A glutamate, the last of three consecutive acidic residues on a helix, marks the binding site on our target, an FtsK gamma domain-containing protein from a Dehalococcoidia bacterium. The binder is an antibody Fv.

Target sequence, possibly one domain of the protein: MERCEPTALPELVVSFEDTSDADGSISNSNNGDSLFEQAASLAHSQKTLSVSLLQRRLRIGYPRAARLMDELEDEGIVGAGEPGKPRPVL

Starting design: VH: EVQLQQSGPELVKPGASVKMSCKASGYIFRLYYMHWVKQKPGQGLEWIGYINNYNGDTKYNEKFKGKATLTSDKSSSTAYMELSSLTSEDSAVYYCARLGGIGYWGQGTLVTVSA VL: DIVMTQSPATLSVTPGDRVSLSCRASQSISDRVHWYRQKSHESPRLLIKYASTLVSGIPSRFSGSGSGSDFTLSINSVEPEDVGVYYCQNGMELPFTFGSGTKLEIK

Structure prediction before any mutation:
Amino acid sequence: MERCEPTALPELVVSFEDTSDADGSISNSNNGDSLFEQAASLAHSQKTLSVSLLQRRLRIGYPRAARLMDELEDEGIVGAGEPGKPRPVL
Amino acid sequence: EVQLQQSGPELVKPGASVKMSCKASGYIFRLYYMHWVKQKPGQGLEWIGYINNYNGDTKYNEKFKGKATLTSDKSSSTAYMELSSLTSEDSAVYYCARLGGIGYWGQGTLVTVSA
Amino acid sequence: DIVMTQSPATLSVTPGDRVSLSCRASQSISDRVHWYRQKSHESPRLLIKYASTLVSGIPSRFSGSGSGSDFTLSINSVEPEDVGVYYCQNGMELPFTFGSGTKLEIK
Repeated sequence: MERCEPTALPELVVSFEDTSDADGSISNSNNGDSLFEQAASLAHSQKTLSVSLLQRRLRIGYPRAARLMDELEDEGIVGAGEPGKPRPVL
Repeated sequence: EVQLQQSGPELVKPGASVKMSCKASGYIFRLYYMHWVKQKPGQGLEWIGYINNYNGDTKYNEKFKGKATLTSDKSSSTAYMELSSLTSEDSAVYYCARLGGIGYWGQGTLVTVSA
Repeated sequence: DIVMTQSPATLSVTPGDRVSLSCRASQSISDRVHWYRQKSHESPRLLIKYASTLVSGIPSRFSGSGSGSDFTLSINSVEPEDVGVYYCQNGMELPFTFGSGTKLEIK
């Protein structure tokens, strides 16, 4: 609860509460694409990827963008990097 | 729960091609890269490449460019690898895998190239 | 390409021994090393990710350490089921590369 500002990040809070609203989120993604799909698609078009770029392009808060970046690294889509710095796209 | 089920063993002649499959279940296939790894009998592991199941893009180890072709079918949750112009050096077990920090592997497909 | 050098090539031990397996990367890869065990006639199984993070379901007798270019997998008290070949993997950059393996066997 306190780690996620409820009013400041309603779409992220809704996602944390097991709602399906995140898949059609206000981020203005292509309809039908999950947030991870959009992040992975964006990663492919870049040489490097930053959390700030994820935030801007997906219209999401930092905590969710940071989790997406970690998921991208776990799957080998992006390489290692220092926190707060762009990651190489593999 | 996560399962990668690979196609059965192949006995093939030099110069031919072979296409093997890797059917995924227990997760959303299109969200994850599929990697392929070669292991010659009694030897270590070599990374072949990956396919991005979301958009079909691929990346290959330079050693395998021209040898391996990776494709996938989102509707069947299946990844494929085709090996061309087979030689005895291609006799190996081939694994599909979700690599990185996750570590799910298929059971392997044995390819035997016999003159 | 990052070369991963493992030693020793073969390690023969008695159940209950404490063992350490070495892996060295040809350049710094931070903590981006993963460790696998492959039992005879099986696919590799991930044991340790990111140098030191034990994967869920792997016995606590396994541990990993190191950073930069020198990494160690340790087994506190070897059991007969631990027989197999252990591989380290560069997870830092493509192409992903594996060490040549350390075969662990029981005397």

Every structure and binding effect described here is predicted by computation rather than measured. Binder residues carry the label VH or VL and are numbered sequentially along each chain; unlabelled residues, such as that glutamate, E75, are the target's. Each design is built on the current lead, the best so far, and compared with it.

Problem: VH Y32, in CDR-H1, rests against E75. Is predicted binding better with VH Y32->D?

Solution: No, worse, and the change is dropped. No reliable pose emerges. Losing the ring probably costs packing, and a carboxylate near E75 may add repulsion.

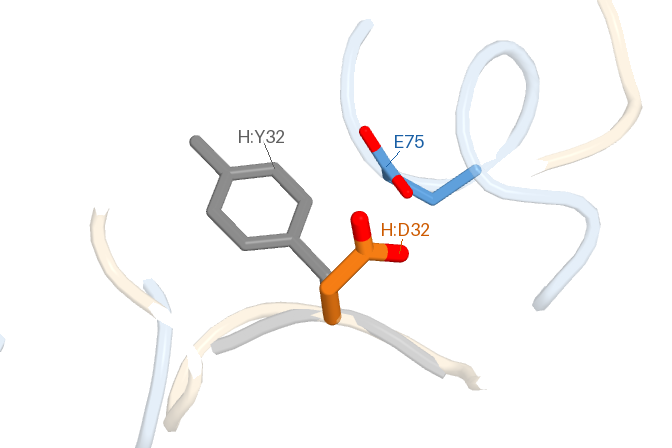
VH Y32->D is overlaid on the earlier pose, with the old side chain gray, the new one orange and target E75 blue. In every panel, a dashed line is a polar contact in that particular model; the text counts only contacts that most of the models share.

Problem: VH L99, in CDR-H3, only grazes D74 and E75. Is VH L99->R harmful or helpful?

Solution: Helpful, by prediction, and this becomes the current lead. The arginine lies against E75, and its positive charge plausibly suits the acidic patch. The binder shifts, giving up the VH G101 backbone hydrogen bond to D74 and the packing of VH I102 there.

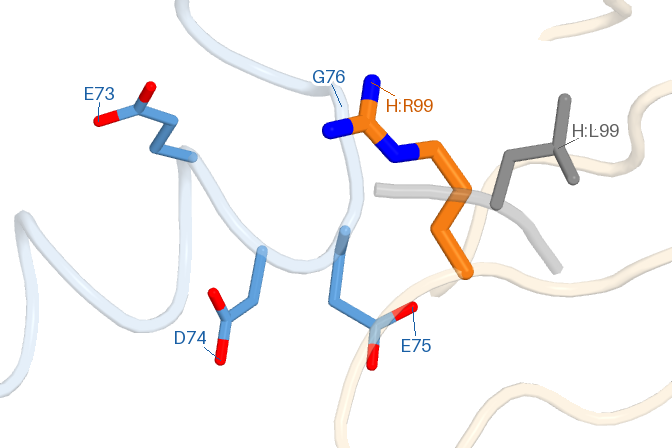
VH L99->R is shown in the new pose beside E73, D74, E75 and G76.

Problem: VH Y104, in CDR-H3, has no lasting contact with the target. How does VH Y104->R fare against the current lead?

Solution: It fares about equally in the prediction and is not kept. The pose moves, but arginine finds no steady partner either, suggesting that positive charge needs the right placement to help.

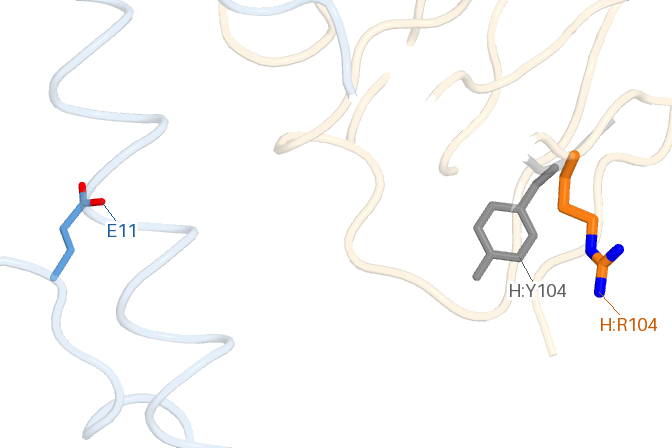
VH Y104->R is shown with E11.

Problem: VH R98, in CDR-H3, forms a salt bridge with E75. What happens to binding if VH R98->P is introduced?

Solution: Predicted binding decreases sharply, with no dependable pose, so the lead stands. Proline cannot make the salt bridge and may also distort the base of the loop.

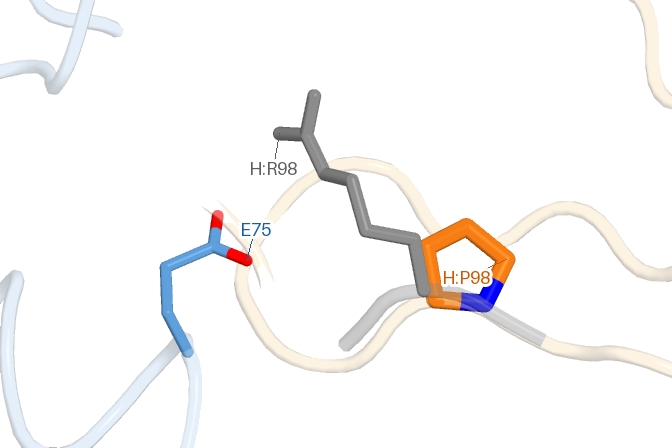
VH R98->P is overlaid on the earlier pose beside E75.

Problem: VH Y54, in CDR-H2, brushes S41. VL R32, in CDR-L1, forms a salt bridge with E73 and rests on A80, close to the similarly charged R87. Does the binder do better with VH Y54->D and VL R32->K?

Solution: No, it is predicted to do far worse, and both are discarded. The pose is uncertain. Lysine keeps the charge but may miss arginine's geometry, while aspartate brings acid to an acidic target. Either change could be responsible.

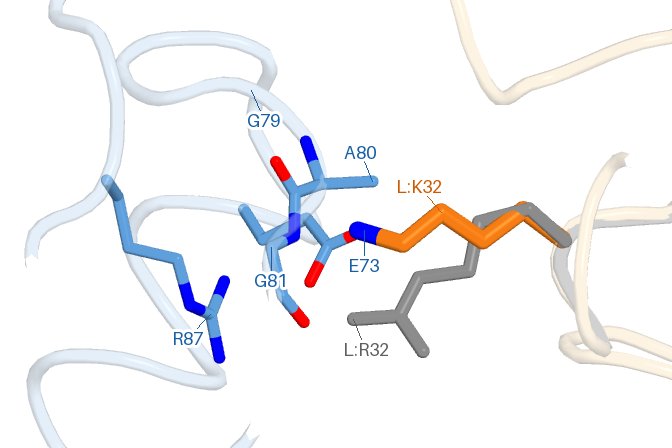
VL R32->K is overlaid on the earlier pose near E73, A80 and R87.

Problem: VH I28, in CDR-H1, makes no consistent contact. Does VH I28->Y harm or help?

Solution: Neither, by prediction, so isoleucine stays. The tyrosine skims E37, and a shift brings VH Y33 against H44. Extra contacts evidently need not improve a design.

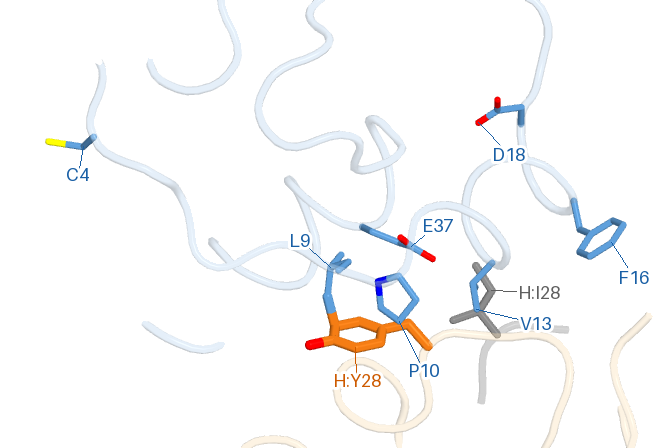
VH I28->Y is shown with target residues including V13, F16 and E37.

Problem: In the current lead, VH Y32 lies against both F36 and E75. How does VH Y32->N compare?

Solution: It fares far worse in the prediction, cannot be placed reliably and is dropped. Asparagine is neutral, so the likely weakness it shares with aspartate is the missing aromatic ring.

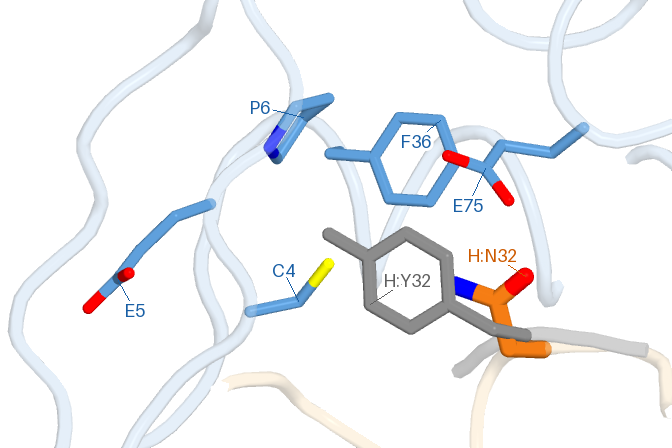
VH Y32->N is overlaid on the earlier pose near F36 and E75.

Problem: VH G100, in CDR-H3, makes a backbone-to-backbone hydrogen bond with D74. What happens to binding with VH G100->D?

Solution: Computed binding decreases, and glycine stays. The aspartate presses against E75, acid beside acid, and VH R99 loses its packing there as the pose shifts. Repulsion is a likely cause, perhaps along with lost backbone flexibility.

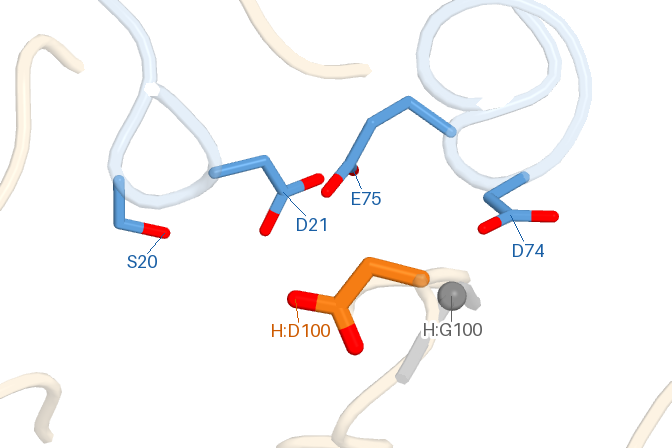
VH G100->D is shown with S20, D21, D74 and E75.

Problem: VH R99 sits against E75. Is the target bound better with VH R99->H?

Solution: No, predicted binding is worse, so arginine remains. Histidine only just reaches E75 and G76, although the shifted pose restores the VH G101 backbone bond to D74. Like the original leucine, it is shorter than arginine and largely uncharged, which may explain why both do less well.

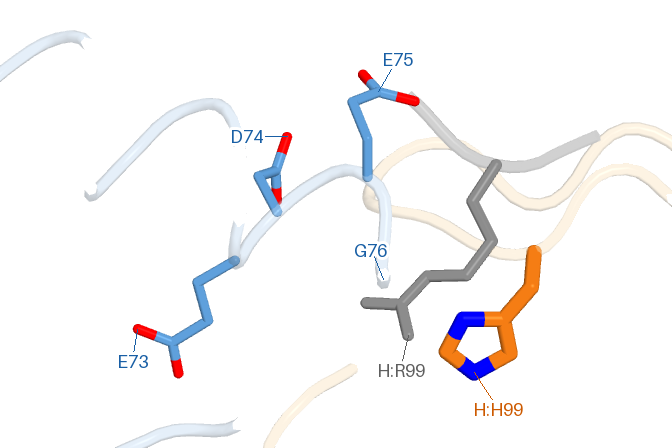
VH R99->H is shown beside E73, D74, E75 and G76.

Problem: VL Y50, in CDR-L2, hydrogen-bonds to D74. Is VL Y50->D harmful or helpful?

Solution: Harmful, the prediction says, and it is set aside. There is no trustworthy pose, but replacing a hydrogen-bond donor with a carboxylate probably turns attraction to D74 into repulsion.

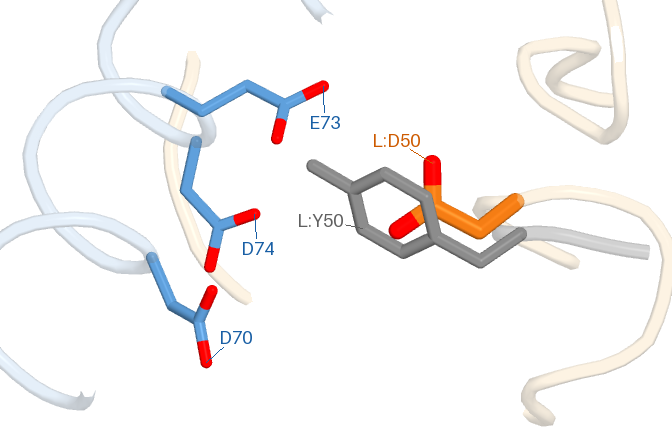
VL Y50->D is shown with D70, E73 and D74.

Problem: In CDR-H1, VH L31 leans on E37, and VH Y32 on F36 and E75. How does a design with VH L31->V and VH Y32->E fare?

Solution: It is predicted to fare far worse, with no clear pose, and neither is kept. This fits the earlier losses of the tyrosine, though the shorter valine's effect cannot be separated out.

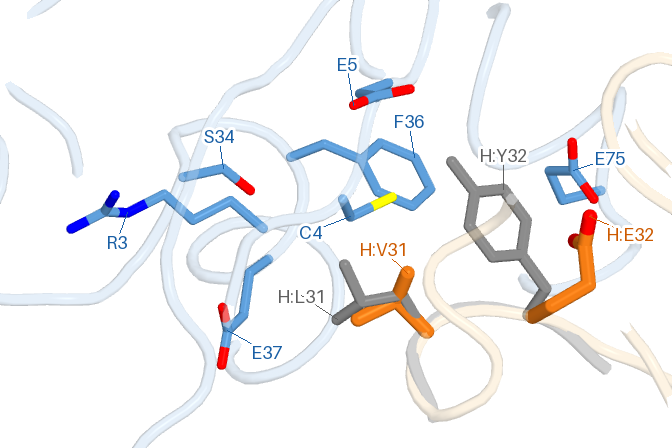
VH L31->V and VH Y32->E are overlaid on the earlier pose near F36, E37 and E75.

Problem: VH N55, in CDR-H2, touches and hydrogen-bonds to H44, while VH I102, in CDR-H3, now has no stable contact. What happens to binding with VH N55->T and VH I102->T?

Solution: Predicted binding increases, and both enter the current lead. VH T55 merely grazes H44, and VH T102 has no steady partner. As the binder shifts, however, VH L31 meets A40, VH Y33 meets H44, and VH R99 gains a hydrogen bond to the E73 backbone. The benefit may come from this reseating, but neither change can be credited alone.

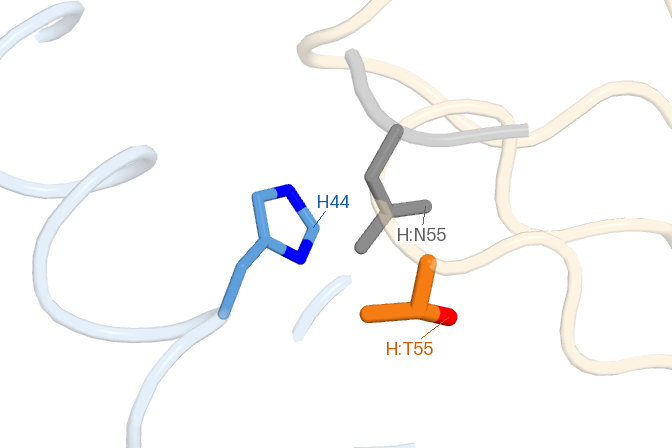
VH N55->T is shown beside H44.

Problem: VH Y32 still contacts F36 and E75, and VH G100 bonds to the D74 backbone. Is binding better with VH Y32->H and VH G100->D?

Solution: No, it is computed to be far worse, with no reliable pose, and the lead holds. The aspartate has already hurt on its own, and histidine's smaller, more polar ring may be a poor substitute for tyrosine.

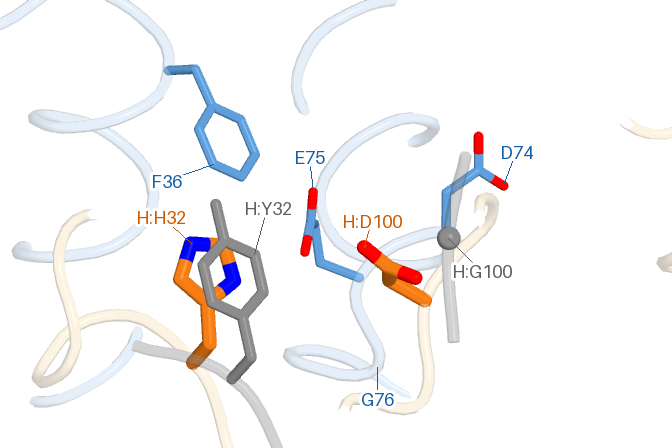
VH Y32->H and VH G100->D are shown with F36, D74, E75 and G76.

Problem: VH R98 pairs with the charge of E75. VH R99 hydrogen-bonds to the backbones of E73 and D74 and lies along E75 and G76. Are VH R98->H and VH R99->H together harmful or helpful?

Solution: Very harmful, by prediction, so both arginines stay. The pose is unresolved. Histidines probably lack the reach and charge to hold this acidic helix end.

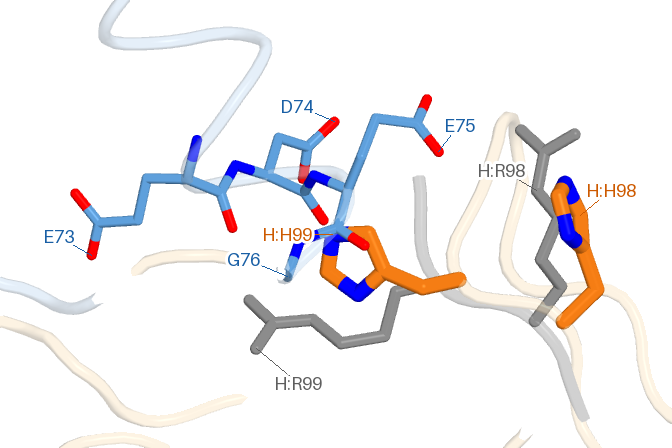
VH R98->H and VH R99->H are overlaid on the earlier pose beside E73, D74, E75 and G76.

Problem: VH Y33, in CDR-H1, contacts H44, I77 and L90 and hydrogen-bonds to the L90 backbone. How does VH Y33->L fare?

Solution: It fares far better in the prediction and becomes the current lead. Leucine keeps only the packing against L90, so its own contacts do not explain the gain. However, VH Y32 now reaches I77, and VH N52 hydrogen-bonds to the L90 backbone. The smaller side chain may give these neighbours room to settle.

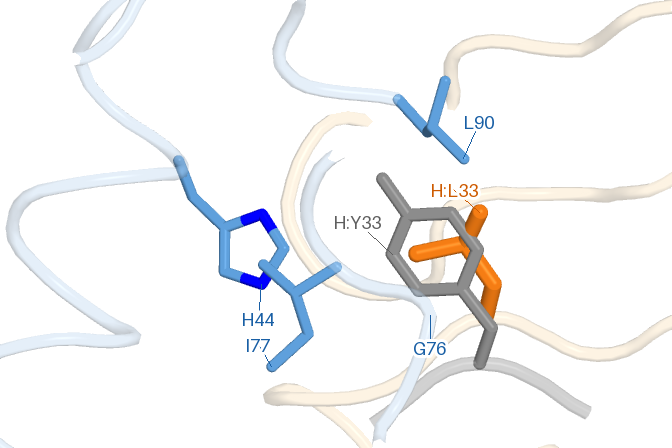
VH Y33->L is shown with H44, G76, I77 and L90.

Problem: VH N52, in CDR-H2, hydrogen-bonds to H44 and the L90 backbone. What happens to binding if VH N52->F is introduced?

Solution: Modelled binding decreases steeply, and asparagine is retained. Phenylalanine rests against H44 but cannot make those bonds. The binder shifts: VH L33 trades L90 for G76, VH Y32 leaves I77, and the VH L31 backbone loses its hydrogen bond to H44. The bulky ring probably disturbs a closely fitted region.

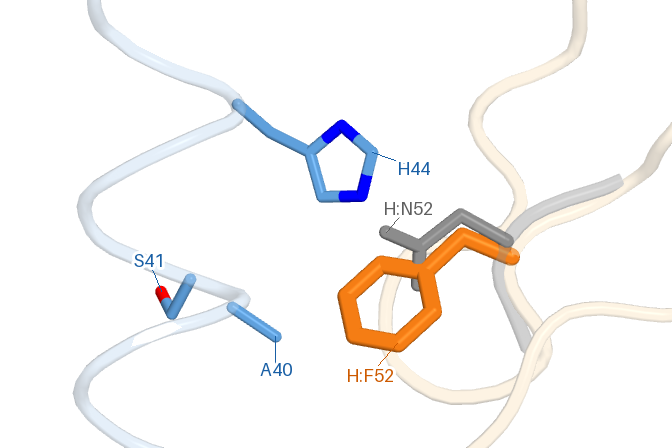
VH N52->F is shown in the new pose with A40, S41 and H44.

The best design carries VH Y33->L, VH N55->T, VH L99->R and VH I102->T. It is predicted to bind far better than the start, through a confidently modelled interface.

Final design: VH: EVQLQQSGPELVKPGASVKMSCKASGYIFRLYLMHWVKQKPGQGLEWIGYINNYTGDTKYNEKFKGKATLTSDKSSSTAYMELSSLTSEDSAVYYCARRGGTGYWGQGTLVTVSA VL: DIVMTQSPATLSVTPGDRVSLSCRASQSISDRVHWYRQKSHESPRLLIKYASTLVSGIPSRFSGSGSGSDFTLSINSVEPEDVGVYYCQNGMELPFTFGSGTKLEIK

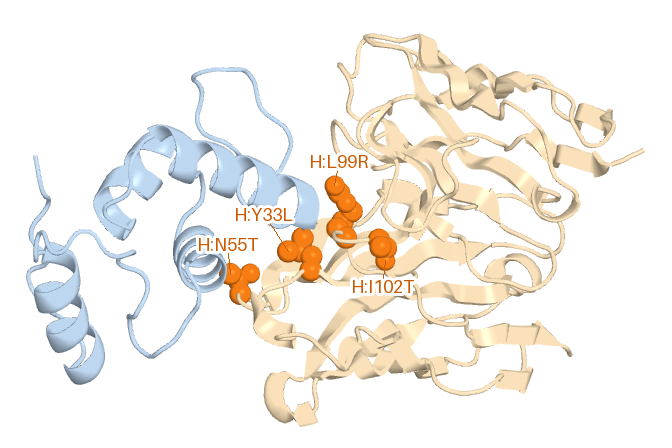
The final complex shows the target in pale blue, the binder in pale orange and the changed side chains as orange spheres.

The predictions favor positive charge and hydrogen-bond donors around E73, D74 and E75. Arginine suits VH 98, for its salt bridge to E75, and VH 99, for its bonds to the target backbone. Glycine at VH 100 and tyrosine at VL 50 add further backbone bonds. VL R32 and the framework residue VL K49 form salt bridges with E73 and D74 respectively, though neither is tested alone.

Beside this acidic patch, the predictions favor a close fit: tyrosine at VH 32 against F36, E75 and I77, leucine rather than tyrosine at VH 33 against L90, and a small polar asparagine at VH 52 linking H44 to the L90 backbone. They disfavor carboxylates facing the acidic helix, loss of either CDR-H3 arginine or the VH 32 tyrosine, and a bulky nonpolar ring at VH 52.